Designing a minibinder against a DUF4258 domain-containing protein

The target, a DUF4258 domain-containing protein from Chloroflexota: MSLRDIQERIQTNNYCLTRHALEECRARQIRLQDVKDAVSNGKVIETHVDDWGFDCFLVAGERFKGDVIHVACKIVEDVLQINMVYYPHPHLWEIDRKRKKR

The starting binder, 68 residues long: SDEEKIDLLLKIFDAIEKGDEKELGKLLKIVKKAQDADLISQLRAIKKELAKEPEKFPKIIELIDKVI

Folding the sequences together gives this model.
Amino acid sequence: MSLRDIQERIQTNNYCLTRHALEECRARQIRLQDVKDAVSNGKVIETHVDDWGFDCFLVAGERFKGDVIHVACKIVEDVLQINMVYYPHPHLWEIDRKRKKR
Amino acid sequence: SDEEKIDLLLKIFDAIEKGDEKELGKLLKIVKKAQDADLISQLRAIKKELAKEPEKFPKIIELIDKVI
Repeated sequence: MSLRDIQERIQTNNYCLTRHALEECRARQIRLQDVKDAVSNGKVIETHVDDWGFDCFLVAGERFKGDVIHVACKIVEDVLQINMVYYPHPHLWEIDRKRKKR
Repeated sequence: SDEEKIDLLLKIFDAIEKGDEKELGKLLKIVKKAQDADLISQLRAIKKELAKEPEKFPKIIELIDKVI
């Protein structure tokens, strides 16, 4: 049910990326279409409710065969907001960059 | 093309943060000519966020409204 709601918003262009998500896409050479493809063919692997009461989802999907990305998103006032886009191995990325954002 | 779209959106965010209305106007002309649904969806989301503080960004919201 929630996955179909997410996929519908992609299909009808009721989505957006945050500035942070856009920066992550640029840094990793992930295209907007790659994000859309991954959500359209992916699976919800985590859900939670944030401090503001919005339903949040982690989608795991392929932008092409064998190339899995994770898309963190939530539904805000009928719009799918994409907050993070990354490869499933964030530990190596965080250690290499020495970043401590949580 | 998609690389150009991401760069354009990030430049728009940067122009808004700096209050650079001239640069924003130039970037928005590019969006208007492109007629791209993804860019329009992003601008609608940006406007919605700015509208939470409408008295702080009235000119920026006006410029965006001319495109979406």

The binder meets the site with two helices. Its helix 1 lays I6, L9, L10 and F13 around target L22, while its acidic D7 pairs with target R26, and its D14 and E17 with target R19. Its helix 3 runs along target N13 to L17, a stretch that passes from a loop into a strand, and also reaches target K36 and E77.

All structures and outcomes here are computed predictions, and none has been tested by experiment. Each round makes one mutation in the parent sequence, meaning the best design so far. Mutations always refer to the binder.

1. Does S41F make the binder bind the target better? No, it is predicted to bind worse. In helix 3, the serine makes a hydrogen bond to the backbone of target N13. Phenylalanine rests against N13 but has no hydroxyl to make that bond, which suggests that a bulky ring is a poor substitute for a small polar group beside this loop.

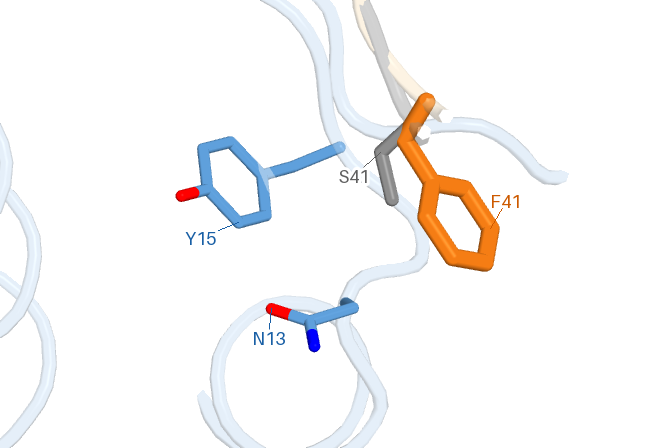
S41F beside target N13 and Y15, with the old side chain in gray, the new one in orange and target residues in blue. Dashes in these pictures mark polar contacts in a single prediction; a bond that most other predictions lack is treated as absent in the text.

2. Does K5Y give the binder better affinity than the parent sequence has? No, predicted affinity is about equal. The lysine in helix 1 only grazes target L32, and the tyrosine makes no lasting contact with the target. Meanwhile, target L32 gains a contact with binder D38 and loses one with binder I6. The ring seems to add nothing useful, and K5 stays.

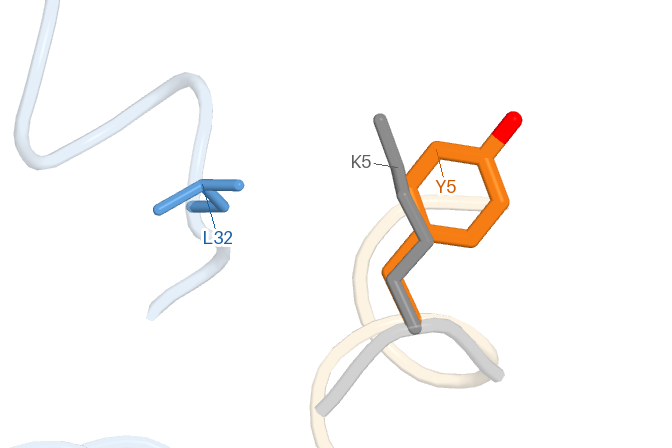
K5Y, shown with target L32.

3. Is the D38L variant predicted to improve on the parent sequence? No, the two are roughly equal. The aspartate in helix 3 makes a hydrogen bond to target Y15 and a salt bridge with target K36, and leucine trades these for packing against target Y15 and L32. Binder A37 also comes into contact with target N13, while binder S41 loses its bond to that residue's backbone. The new packing may just offset the lost polar contacts, and the mutation is set aside.

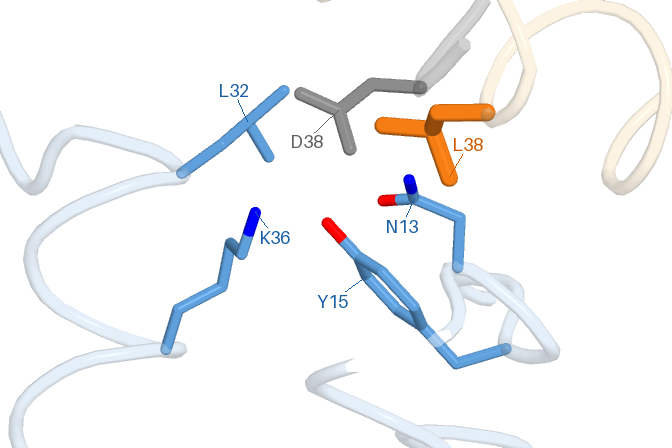
D38L among target N13, Y15, L32 and K36.

4. Should the A45V variant bind the target worse than the parent sequence? Yes, it is expected to bind worse. Alanine and valine both sit against target C16 from helix 3, so the contacts alone do not explain the drop. Perhaps branched valine fits less easily against the strand, or its weaker preference for helices carries a cost.

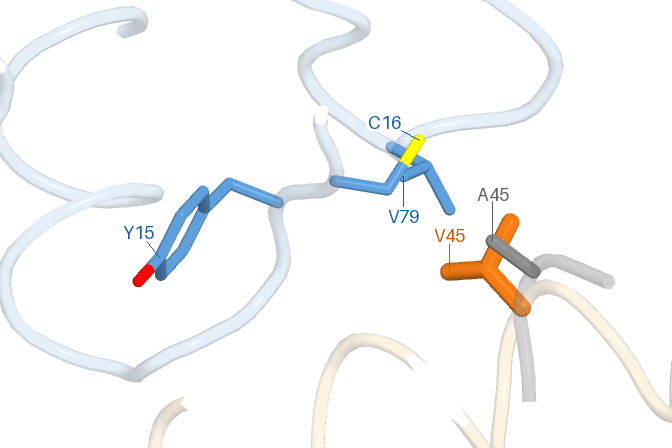
A45V near target Y15, C16 and V79.

5. Does Q42N make the binder hold the target more tightly? Yes, predicted binding goes up. Like the glutamine it replaces in helix 3, asparagine touches target C16 and hydrogen bonds to the backbone of target L17. Elsewhere, binder D14 loses its salt bridge with target R19. No new contact accounts for the gain, though an amide on a side chain one carbon shorter may reach the strand with less strain or less loss of freedom. Q42N becomes part of the parent sequence.

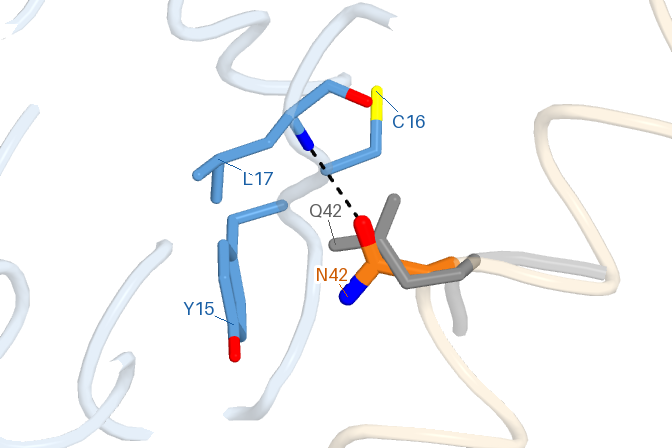
Q42N alongside target Y15, C16 and L17.

6. Does D7N give better affinity than the new parent sequence has? No, computed affinity is about the same. The aspartate in helix 1 forms a salt bridge with target R26, whereas neutral asparagine only brushes it. This charge pair apparently contributes little, as is common when water competes for both partners. The parent sequence keeps D7.

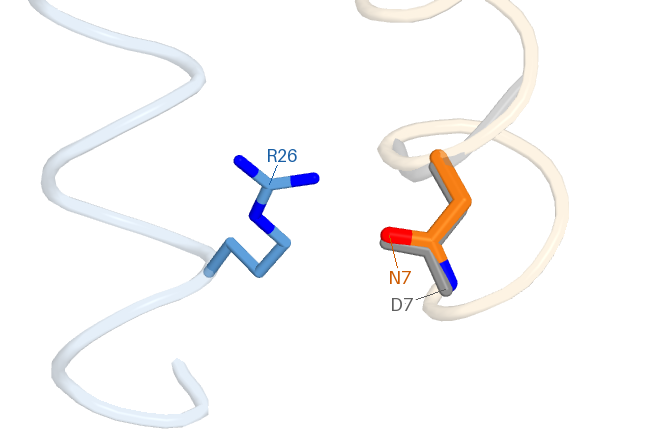
D7N, shown with target R26.

7. Is D38E predicted to be an improvement on the parent sequence? No, it is a step backward. Glutamate keeps the hydrogen bond to target Y15 and adds packing against target Y15 and L32, but the salt bridge with target K36 goes, as does the contact between binder I6 and target R31. Leucine also gives up that salt bridge in round 3 without a clear penalty, so its loss is unlikely to be the whole reason. A longer acid may place its charge too near the nonpolar surface that suits leucine.

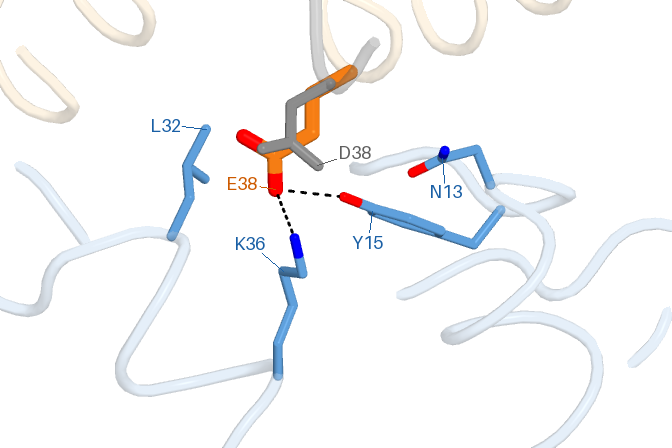
D38E with target N13, Y15, L32 and K36 around it.

8. Should S41K weaken binding relative to the parent sequence? Yes, modelled binding is far worse. In this parent sequence, the serine touches target N13 and hydrogen bonds to the backbone of target Y15. Lysine retains only the N13 contact. As with phenylalanine, a large side chain replaces a small one and a backbone bond disappears, which points to a close fit that suits serine.

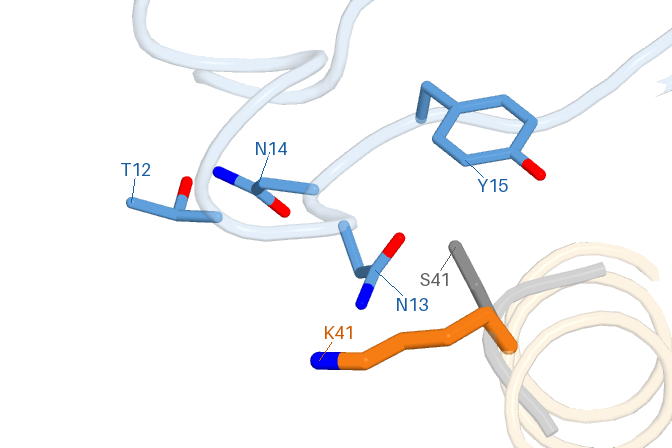
S41K next to target T12, N13, N14 and Y15.

9. Does E3M make the binder bind the target better? Yes, binding is predicted to rise. Near the start of helix 1, the glutamate makes only glancing contact with target R31. Methionine settles against target R26 and Q29. Both are polar at their tips but have carbon stems, and a flexible nonpolar side chain probably helps by covering these and widening the interface. E3M joins Q42N in the parent sequence.

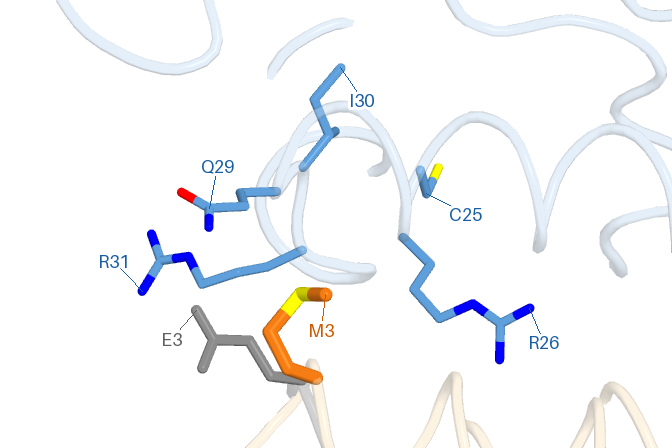
E3M near target C25, R26, Q29, I30 and R31.

10. Does K48M raise affinity above that of the updated parent sequence? No, expected affinity is about equal. The lysine in helix 3 lies against target E77 and forms a salt bridge with it. Methionine scarcely reaches that residue, and binder I6 loses contact with target R26. This salt bridge, too, seems dispensable on its own, but with nothing gained, K48 remains.

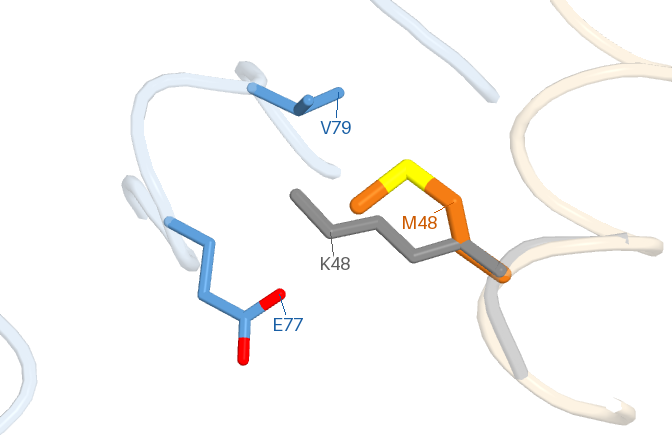
K48M, shown with target E77 and V79.

11. Is the K29Q variant predicted to do better than the parent sequence? No, it comes out roughly level. Position 29 is in helix 2, where neither lysine nor glutamine keeps up any contact with the target. Removing a charge away from the interface presumably leaves the fit undisturbed, and the mutation is not carried forward.

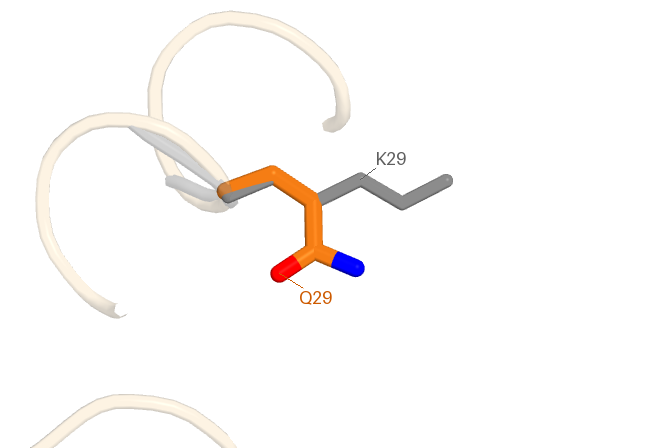
K29Q, with no target residue close enough to be drawn.

12. Should the I6E variant bind worse than the parent sequence? No, it should bind about as well, according to the prediction. The isoleucine in helix 1 contacts target L22, R26, R31 and L32. Glutamate keeps all but R26 and adds a hydrogen bond to the backbone of target L32, while binder K48 loses its packing against target E77. The glutamate's carbon stem may preserve enough packing, with the new bond offsetting the cost of bringing in a charge. I6 stays in place.

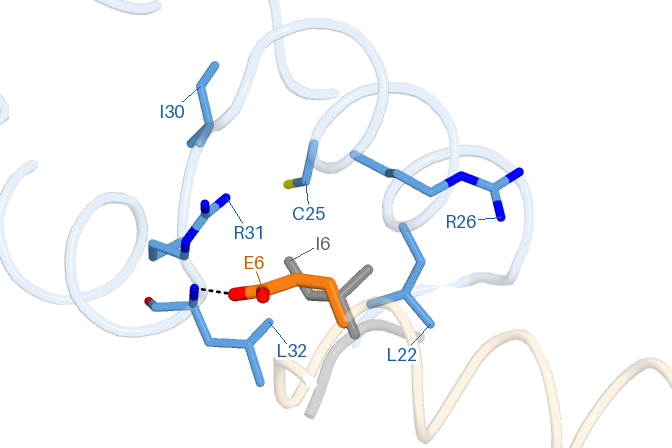
I6E among target L22, C25, R26, I30, R31 and L32.

13. Does I68V strengthen binding to the target? No, predicted binding stays about the same. This residue ends the binder chain in a loop, and neither side chain engages the target steadily. Binder I6 loses its contact with target R26, with no evident consequence. The parent sequence is unchanged.

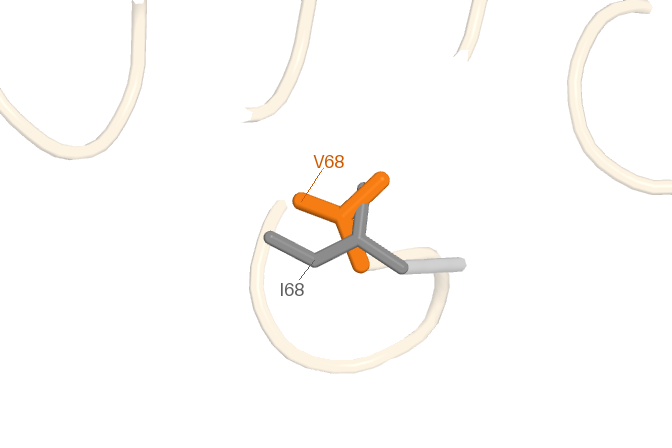
I68V, with no target residue near enough to appear.

14. Does L10R give better affinity than the parent sequence has? No, predicted affinity is much poorer. From the middle of helix 1, the leucine nestles against target L22, E23 and R26. Arginine touches the same residues but brings its positive charge close to that of R26. Binder I6 also gains contact with target C25, and binder K48 stops packing against target E77. Repulsion may contribute to the drop, along with the cost of putting a charge where a nonpolar side chain fits.

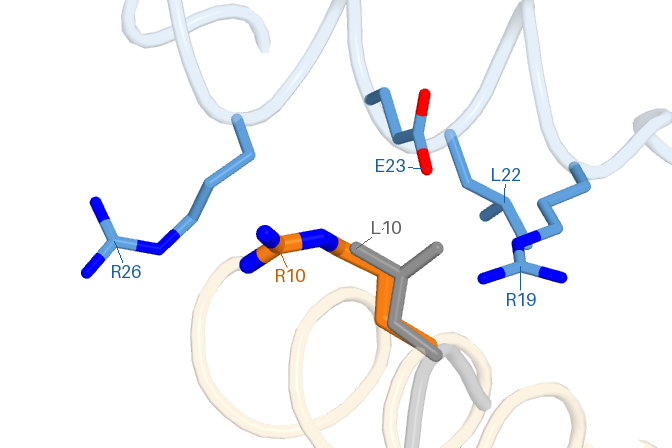
L10R facing target R19, L22, E23 and R26.

15. Is F13S predicted to improve on the parent sequence? No, it is a setback. The phenylalanine in helix 1 covers target R19 and L22, whereas serine hardly meets R19 and no longer reaches L22. The salt bridge between binder E17 and target R19 also disappears. The ring probably supplies nonpolar packing and may help hold the arginine where its partner can reach it.

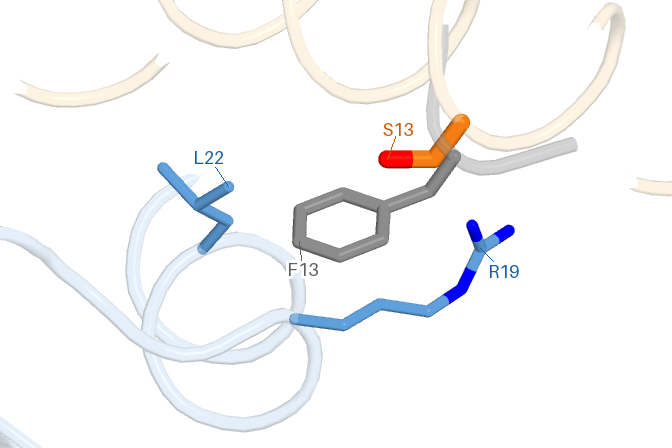
F13S beside target R19 and L22.

16. Should S41F, now made alongside E3M and Q42N, bind worse than the parent sequence? Yes, it is again predicted to bind worse. Here the serine touches target N13 and hydrogen bonds to the backbones of target N13 and Y15. Phenylalanine leans on target N13 and N14 without those bonds, and binder D2 gains contact with target L32. The added packing does not appear to make up for the missing hydroxyl.

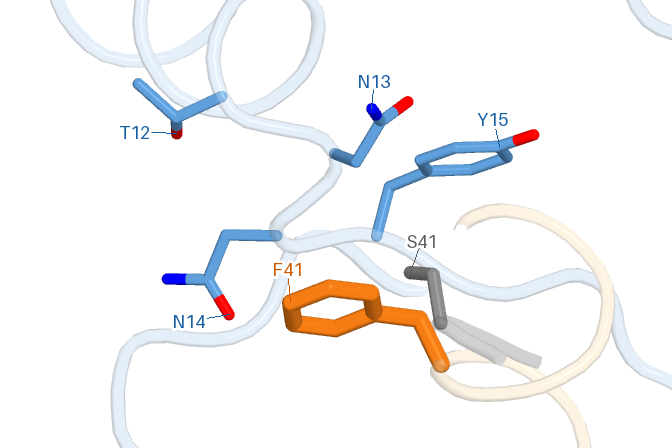
S41F next to target T12, N13, N14 and Y15.

17. Does L10E make the binder bind the target better? No, computed binding is far worse. Like leucine, glutamate contacts target L22, E23 and R26. It even forms a salt bridge with R26, but its negative charge lies close to that of E23. Together with round 14, this suggests that the position needs a nonpolar side chain: a charge of either sign meets a like charge on the target and probably has to shed water to fit.

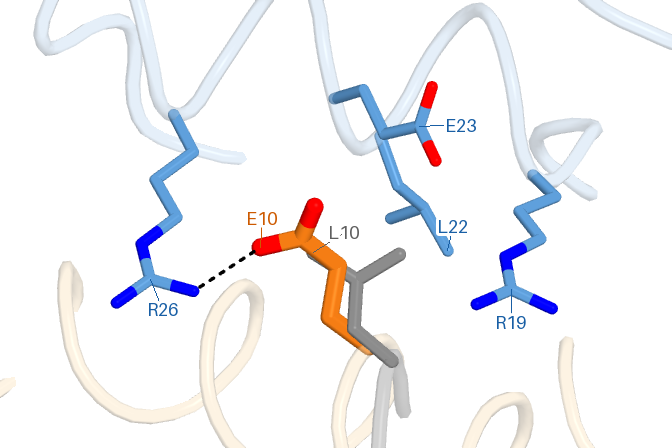
L10E, shown with target R19, L22, E23 and R26.

The best design carries E3M and Q42N and is predicted to bind far better than the starting binder, with a confidently modelled interface. Its sequence is: SDMEKIDLLLKIFDAIEKGDEKELGKLLKIVKKAQDADLISNLRAIKKELAKEPEKFPKIIELIDKVI

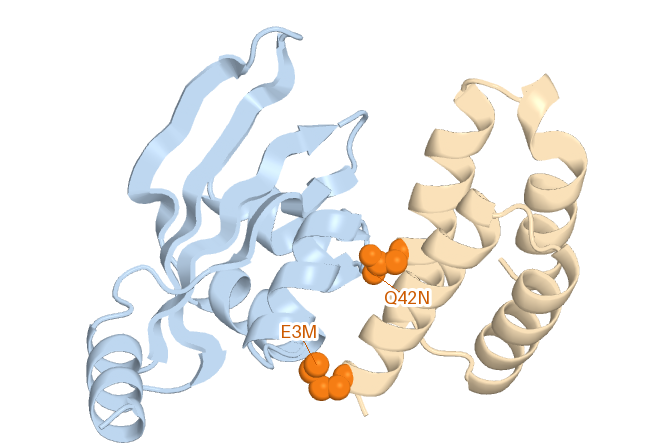
The whole final complex, with the target in pale blue, the binder in pale orange and the side chains changed by E3M and Q42N as orange spheres.

Against this target, the predictions favor a nonpolar face on binder helix 1, centered on target L22. That means leucine at position 10, a large nonpolar side chain such as phenylalanine at 13, and methionine at 3 to extend the packing over target R26 and Q29. On helix 3 they favor short side chains: serine at 41 and asparagine at 42 to bond with the target backbone, and alanine at 45 against target C16.

The predictions leave more freedom elsewhere in the binder. Position 6 accepts isoleucine or glutamate, position 38 accepts aspartate or leucine, and the salt bridges from positions 7 and 48 can each be given up singly. They argue most strongly against a charge of either sign at 10 and lysine at 41, and also against phenylalanine at 41, serine at 13, glutamate at 38 and valine at 45.